# Designing a minibinder against the Cdc24 DH domain

The target was the DH domain of cell division control protein 24 (Cdc24) from Saccharomyces cerevisiae.

Target sequence: EYVKIIKEFVATERKYVHDLEILDKYRQQLLDSNLITSEELYMLFPNLGDAIDFQRRFLISLEINALVEPSKQRIGALFMHSKHFFKLYEPWSIGQNAAIEFLSSTLHKMRVDESQRFIINNKLELQSFLYKPVQRLCRYPLLVKELLAESSDDNNTKELEAALDISKNIARSINEN

Starting binder, the first template: SEEEIKEKFLELVRYYAKRYSAKKVLEDFRDDGYFDFLANNFFDEEFYEELLKEVIEILKEKQ

Here is the predicted structure of the unmutated complex.
Amino acid sequence: EYVKIIKEFVATERKYVHDLEILDKYRQQLLDSNLITSEELYMLFPNLGDAIDFQRRFLISLEINALVEPSKQRIGALFMHSKHFFKLYEPWSIGQNAAIEFLSSTLHKMRVDESQRFIINNKLELQSFLYKPVQRLCRYPLLVKELLAESSDDNNTKELEAALDISKNIARSINEN
Amino acid sequence: SEEEIKEKFLELVRYYAKRYSAKKVLEDFRDDGYFDFLANNFFDEEFYEELLKEVIEILKEKQ
């Protein structure tokens, strides 16, 4: 059960990083198209490059934890070490309503140029990608809570308890902006 | 396996080397750096020294 939850954590983190990389490819396509200014791209995708850099480090740390025995795993410490990096998402949470409004007002302009094939090609798909950071960060406390529920004296339970508090604060911050 | 972990870590370093200076990448191996965190928690001394040699070679290739 504990090992199964760690494997789920890794698999879903890999998916999230992949989704961010898709979004970054889309951002580059928009920049190259000249349909959207660089200021507008920042509003849609604030700190995306830095977020990808951080999340790749977070992912490799989870992958390493999945390769070692549960008694040696330090998932809680990973959150304790990482908590300040999650501040990269603050502009994302602050600007999300503006990004959605911009998308709604601009989508028809983007679709008029049908000769250009984008990796993300409709409004609902784009909105789905814009919500992925909030969705991911809100899932971390759920994953940590599941780990705590399956933890034993052989696990770093006190670190996981601290991680639960940290992950809840991260989720609250990005969701409540 | 340790080899699998090493390859994952080097993949990350190559990603960073394309985006950041060698100085910036090496700072993550100093105290408080993210790679220092990984090294102190999961790698033994011999593995870390071998890993660092490979990181330095990656950073030289970028130049």

All structures and effects on binding were computed, not measured.

## Tyr48 to Leu

Changing binder Tyr48 to Leu was predicted to leave the design about as potent a binder as the template, and was not kept. Tyr48, in helix 3, had no steady contact with the target. The variant could not be placed reliably, so any contacts of the leucine were unknown.

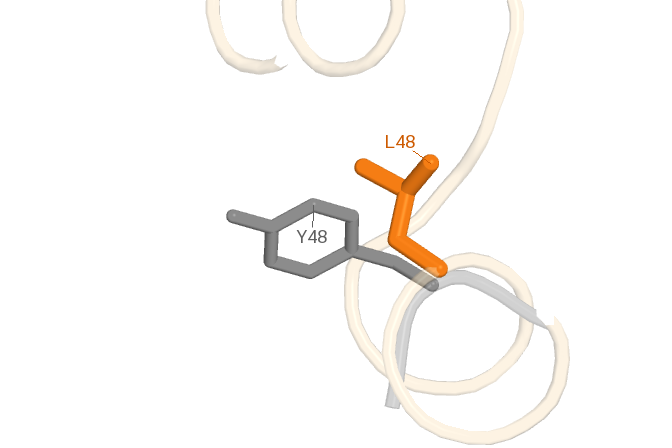
Tyr48 to Leu, with the old side chain gray and the new one orange; target residues, blue elsewhere, are too distant to appear. Throughout, dashed lines are the polar contacts of just the one model drawn; the discussion ignores those that don't recur across predictions.

## Ser1 to Glu, Leu12 to Lys, Asn41 to Phe and Phe43 to Asn

What these changes did to predicted binding was weaken it, and they were dropped. In the template, Leu12 of helix 1 lay against target Arg57 and Ile60, and loop residue Asn41 hydrogen-bonded to target Arg74, while Ser1 and Phe43 made little or no contact. The variant's placement was uncertain. A lysine beside an arginine and an isoleucine was a plausible cause, though never tested alone.

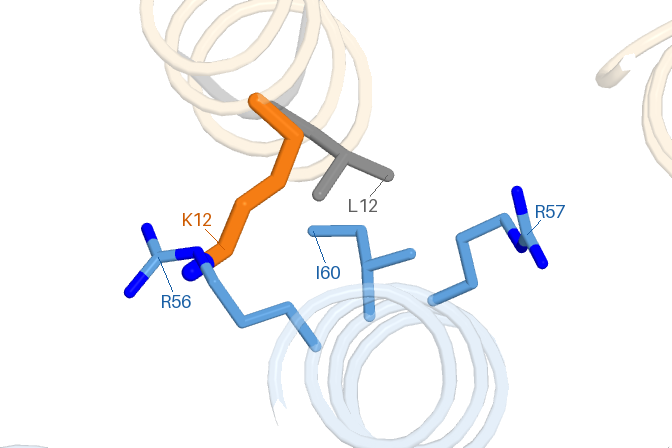
Leu12 to Lys, overlaid on the template's pose, with target Arg56, Arg57 and Ile60.

## Phe37 to Trp and Leu38 to Tyr

This variant's predicted affinity was roughly maintained, and the template stayed. In helix 2, Trp37 kept the phenylalanine's contact with target Ala77 but lost His81, while Tyr38 kept target Ser61 and also reached Ile64. Binder Phe42 gained contact with target Arg74. The larger rings seemed to trade contacts without net benefit.

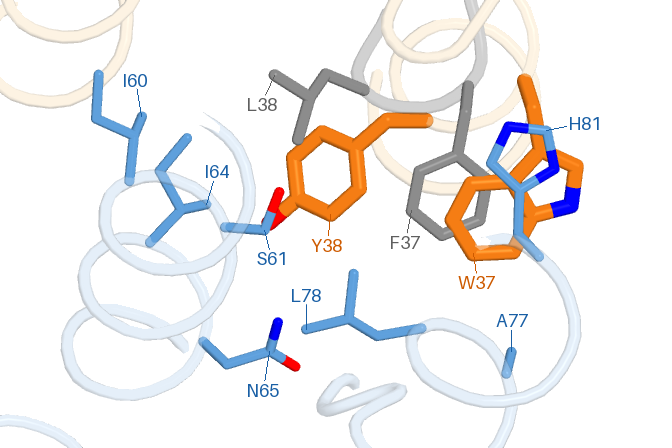
Phe37 to Trp and Leu38 to Tyr, with target residues including Ser61, Ile64, Ala77 and His81.

## Tyr16 to Phe and Asp36 to Val

With these changes in place, predicted binding rose, and the design became the template. Phe16, in helix 1, still rested on target Asp53 and Arg57, without the tyrosine's hydrogen bonds to them. Position 36, in helix 2, had no steady contact before or after. Nearby, the backbone of binder Gly33 gained a hydrogen bond to target His81, and binder Tyr34 met target Phe54 and switched its hydrogen bond from Ser61 to Ser82. Helix 2 may have settled better, but neither change could be credited alone.

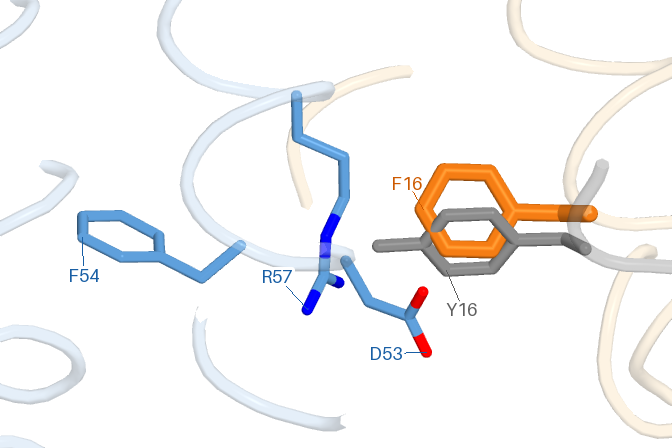
Tyr16 to Phe, with target Asp53, Phe54 and Arg57.

## Phe37 to Val

Phe37 to Val was predicted to render the binder less potent than the template, and was dropped. The ring had covered target Ala77, Leu78 and His81, whereas valine reached only His81. Since tryptophan had been tolerated alongside Tyr38, this largely nonpolar patch probably needed a bulky partner.

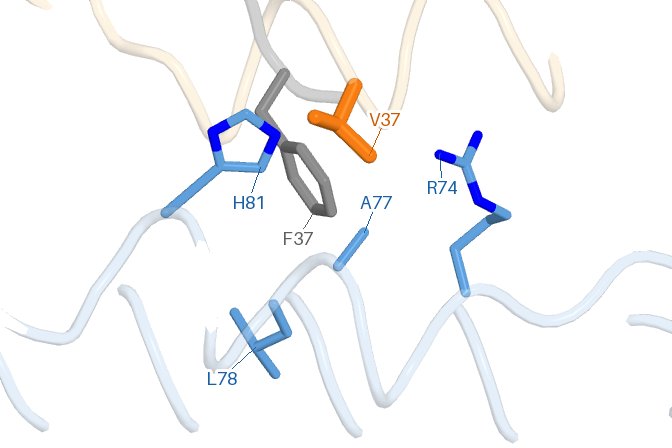
Phe37 to Val, with target Arg74, Ala77, Leu78 and His81.

## Phe9 to Lys

What Phe9 to Lys did to modelled binding was weaken it greatly, so the template stayed. Phe9, in helix 1, only grazed target Ile64, and the variant had no reliable placement. So slight a contact did not explain the loss; a charge here may have disturbed the binder's own hydrophobic packing.

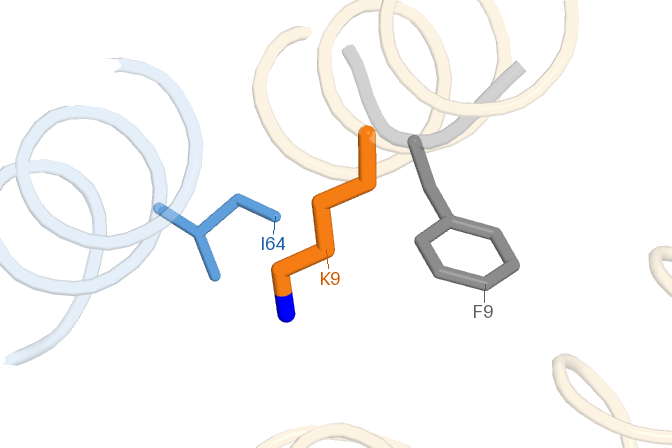
Phe9 to Lys, overlaid on the template's pose, with target Ile64.

## Phe9 to Leu and Ala39 to Thr

This variant's computed affinity was about maintained, and neither change was adopted. Leu9 nestled against target Ile60 and Ile64, where phenylalanine had only brushed the latter. Position 39, in helix 2, remained without steady contact. Compared with lysine, the result suggested that position 9 needed to be hydrophobic but not necessarily aromatic.

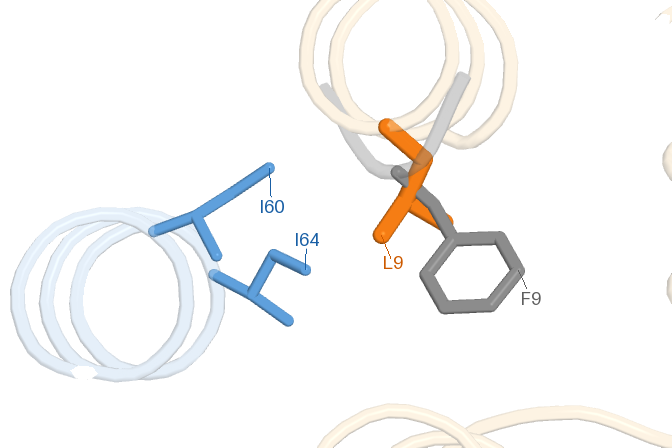
Phe9 to Leu, with target Ile60 and Ile64.

## Lys8 to Arg and Leu12 to Pro

With this pair in place, predicted binding fell sharply, and the design was set aside. Binder Lys8 had touched target Ile60 and formed a salt bridge with Glu63, while binder Leu12 had sat among target Arg56, Arg57 and Ile60. No dependable complex emerged. Arginine preserves the charge, whereas proline disrupts helices, making it the likelier cause.

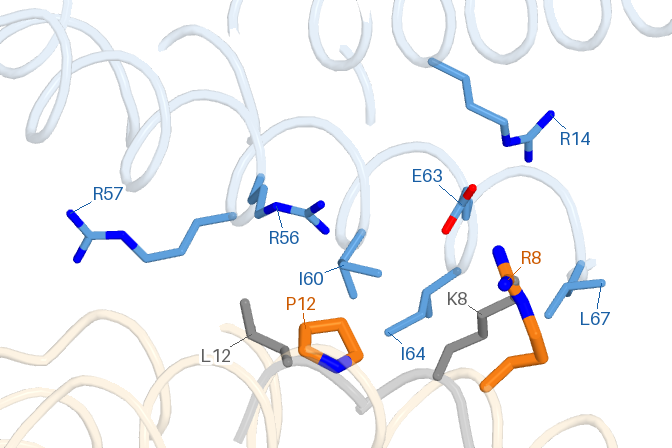
Lys8 to Arg and Leu12 to Pro, overlaid on the template's pose, with target residues including Arg56, Arg57, Ile60 and Glu63.

## Ile5 to Phe, Phe16 to Asn, Asp32 to Ser and Gly33 to Asn

These changes were predicted to render the binder far less potent, and were dropped. In the template, Ile5 met target Ile64 and Leu67, Phe16 met target Asp53 and Arg57, and the Gly33 backbone bonded to target His81; Asp32 had no steady partner. The variant's contacts could not be established. Crowding at position 5 or loss of the ring at 16 could each have contributed.

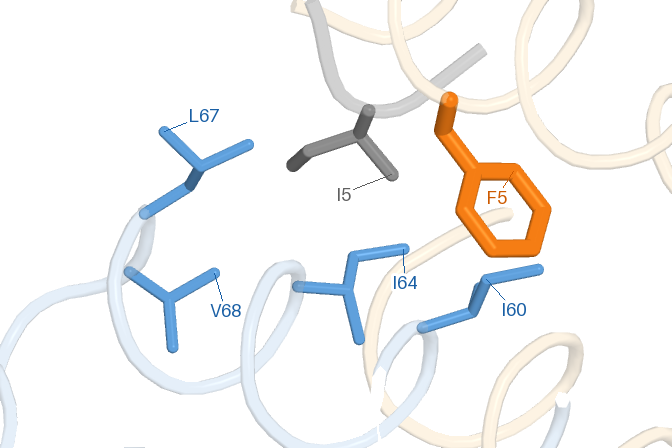
Ile5 to Phe, with target Ile60, Ile64, Leu67 and Val68.

## Tyr34 to Glu

What Tyr34 to Glu did to predicted binding was leave it much as it was, and the template stayed. This helix 2 tyrosine had contacted target Phe54, Arg57, Leu78, His81, Ser82 and Phe85. Glutamate retained only Arg57, and binder Gly33 lost its bond to target His81. The contacts did not explain this tolerance, although a negative charge near the arginine may have compensated.

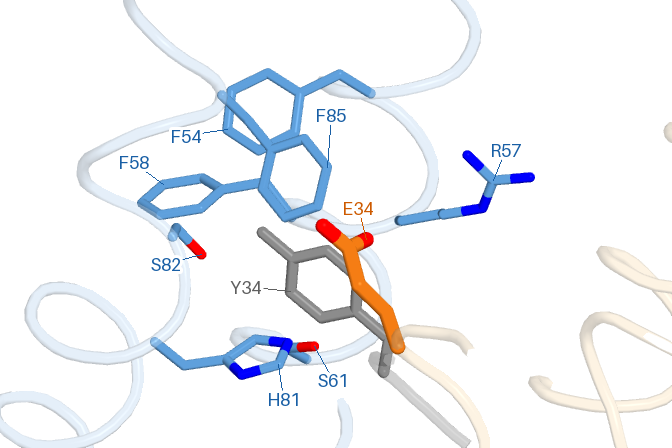
Tyr34 to Glu, with target residues including Phe54, Arg57, His81, Ser82 and Phe85.

## Tyr15 to Met and Arg19 to Leu

This variant's predicted affinity decreased greatly, and it was not kept. Both helix 1 residues had engaged target Asp53, Tyr15 by a hydrogen bond and Arg19 by a salt bridge, and the ring also leaned on target Arg56. The variant could not be positioned with confidence. Neither new side chain can hydrogen-bond to a carboxylate, which probably contributed.

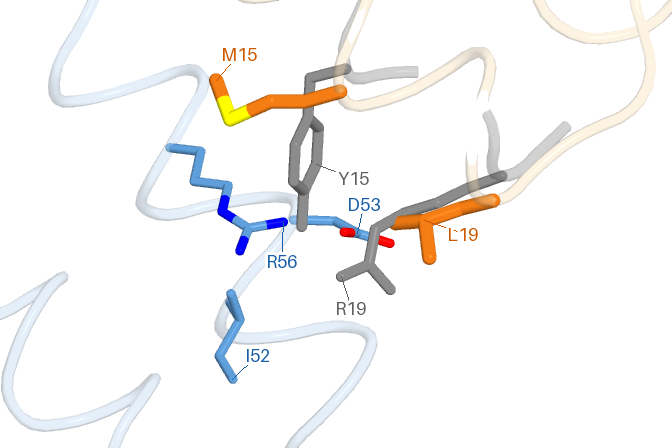
Tyr15 to Met and Arg19 to Leu, with target Ile52, Asp53 and Arg56.

## Phe16 to Ser

With Phe16 changed to Ser, modelled binding fell, so the template stayed. The ring had lain across target Asp53 and Arg57, and without it the binder's placement was uncertain. As both tyrosine and phenylalanine had served here, bulk apparently mattered more than a hydroxyl.

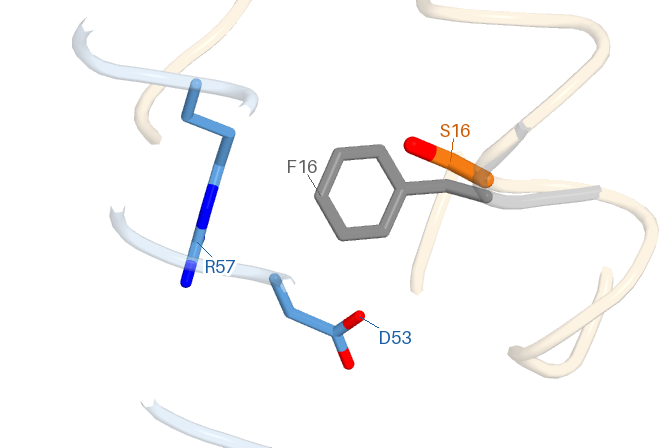
Phe16 to Ser, overlaid on the template's pose, with target Asp53 and Arg57.

## Asn40 to Tyr

Asn40 to Tyr was predicted to render the binder more potent, and the design became the template. Neither residue, at the end of helix 2, made steady target contact. The only new feature was binder Glu11 approaching the like-charged target Glu63, so the contacts did not account for the gain.

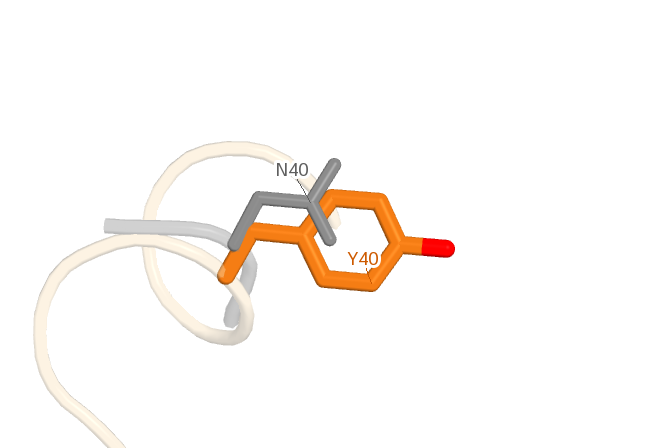
Asn40 to Tyr, with no target residue near enough to show.

## Phe9 to Leu, Tyr15 to Gly, Arg19 to Asp and Phe42 to Asp

What these changes did to computed binding was weaken it severely, and they were discarded. Binder Tyr15 and Arg19 had held target Asp53, and loop residue Phe42 had covered target Ile64, Asn65 and Val68. No trustworthy pose resulted. Leucine at the marginal position 9 had been tolerated earlier, so the others were likelier causes: Gly15 removed a ring, Asp19 put an acid near an acid, and Asp42 brought charge to a mostly nonpolar patch.

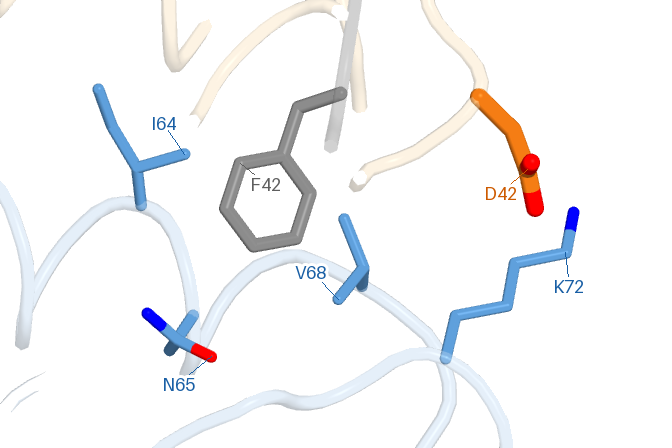
Phe42 to Asp, overlaid on the template's pose, with target Ile64, Asn65, Val68 and Lys72.

## Gly33 to Leu

The Gly33 to Leu variant's predicted affinity increased, and it became the template. Leu33 lost the backbone bond to target His81 and made no steady contact, but the binder shifted. Its Asp28 formed a salt bridge with target Arg57, which its Asp32 and Phe35 also reached. Meanwhile, binder Glu11 lost its salt bridge to target Arg56, and binder Tyr15 and Tyr34 lost packing against target Asp53 and Phe54, respectively. The benefit was probably indirect, through reseating helix 2.

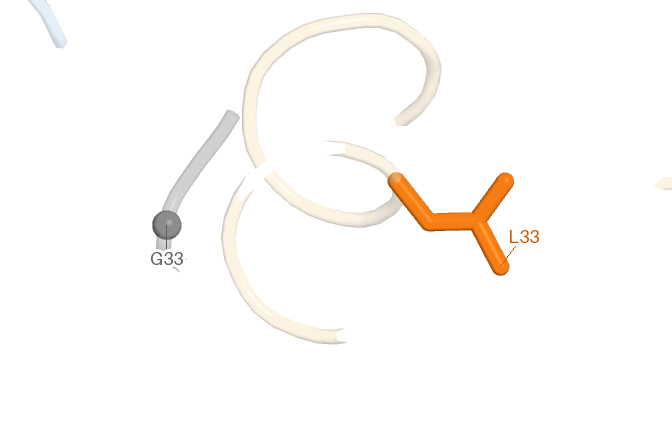
Gly33 to Leu, with the old binder overlaid on the new pose and no target residue in range.

## Ala39 to Thr

With Ala39 changed to Thr, predicted binding stayed about level, and the template was retained. Alanine had skimmed target Asn65, Lys72 and Arg74. Threonine sat more firmly against Arg74, apparently too small a gain to matter alone.

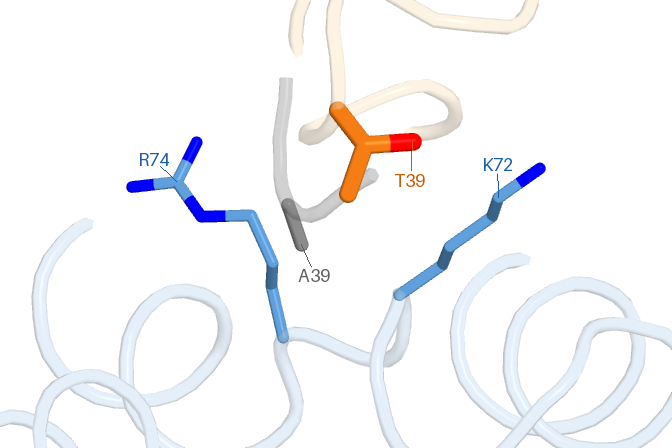
Ala39 to Thr, with the old binder overlaid on the new pose, beside target Lys72 and Arg74.

## Tyr40 to Lys and Glu45 to Lys

These changes were predicted to render the binder far less potent, and were dropped. Tyr40 had only brushed target Ile64, and neither Glu45, in helix 3, nor the new lysines made steady contact. Yet the pose moved: binder Glu11 left target Ile60 and binder Phe35 left target Arg57, although binder Tyr15, Leu33 and Tyr34 gained contacts. The added positive charge may have suited this arginine-rich surface poorly, but the contacts gave no clear cause.

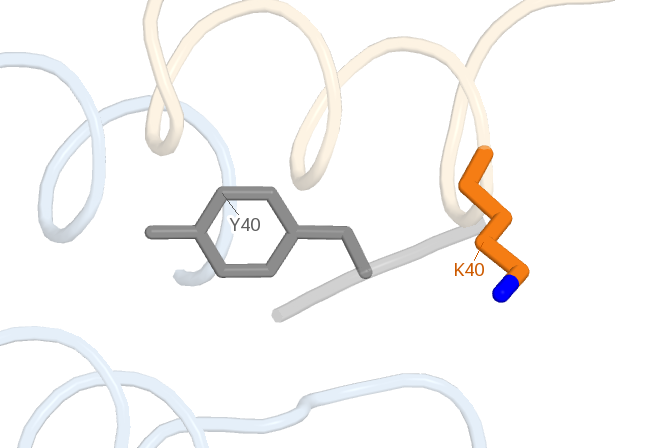
Tyr40 to Lys, with the old binder overlaid on the new pose and no target residue close by.

## Asp28 to Val, Leu38 to Lys, Ala39 to Thr and Tyr48 to Leu

What these changes did to predicted binding was strengthen it, and all were kept. Val28 replaced the salt bridge to target Arg57 with packing. Lys38 gave up the leucine's contact with target His81 and its backbone bond to Arg74, while binder Thr39 now lay against that arginine and supplied a backbone bond of its own. Position 48 remained without steady contact.

In helix 1, Lys8, Phe9 and Tyr15 gained packing against target Ile60, Ile64 and Asp53, respectively. Binder Leu12 left target Arg56, and binder Asp32 and Phe35 stopped packing against target Arg57. Thr39 and Leu48 had each been neutral alone on earlier templates, so the gain may have come from the other changes or from the combination.

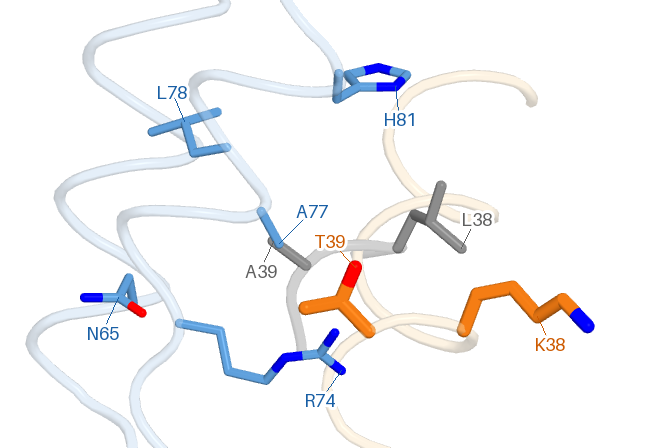
Ala39 to Thr and Leu38 to Lys, with target Asn65, Arg74, Ala77, Leu78 and His81.

## The resulting binder

That last design was the best overall, predicted to bind far better than the start and modelled with a confident interface. It carried Tyr16 to Phe, Asp28 to Val, Gly33 to Leu, Asp36 to Val, Leu38 to Lys, Ala39 to Thr, Asn40 to Tyr and Tyr48 to Leu.

Final sequence: SEEEIKEKFLELVRYFAKRYSAKKVLEVFRDDLYFVFKTYNFFDEEFLEELLKEVIEILKEKQ

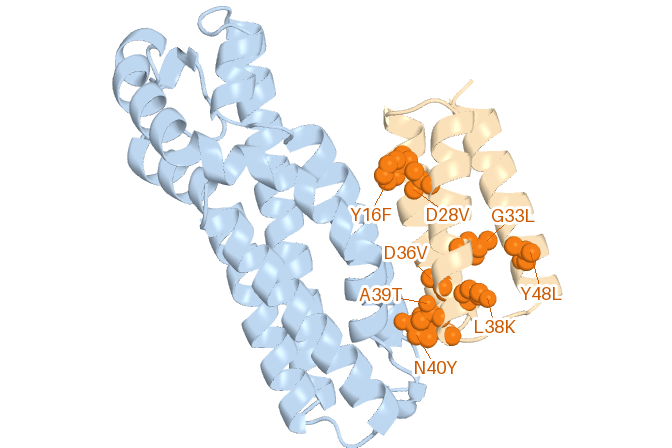
The whole complex, with the target pale blue, the binder pale orange and side chains that differ from the start as orange spheres.

## What the target wants from a binder

The predictions favored a helix 1 that laid hydrophobic side chains at positions 5, 9 and 12 along target Ile60, Ile64 and Leu67, flanked by salt bridges from binder Lys8 to target Glu63 and from binder Glu11 to target Arg56. They also favored hydrogen-bond donors for target Asp53, supplied by binder Tyr15 and Tyr20, and an aromatic ring at position 16 against target Asp53 and Arg57.

Helix 2 was more adaptable. In the favored arrangement, its Val28 and acidic Asp32 met target Arg57, its Phe35 covered target Ala77, Leu78 and His81, and its Val36 touched target Ile64. Its Thr39 engaged target Arg74, and its Tyr40 reached target Asn65 and Val68. Leu33 and Tyr40 each improved predicted binding without steady contact when introduced, so positions bordering the interface also counted.

The predictions disfavored lysine at position 9 and small side chains at 16 or, before the pose shifted, at 37. With less certainty, because the changes came in groups, they argued against lysine or proline at 12, removing the partners of target Asp53, an acid at 42, and lysines at 40 and 45.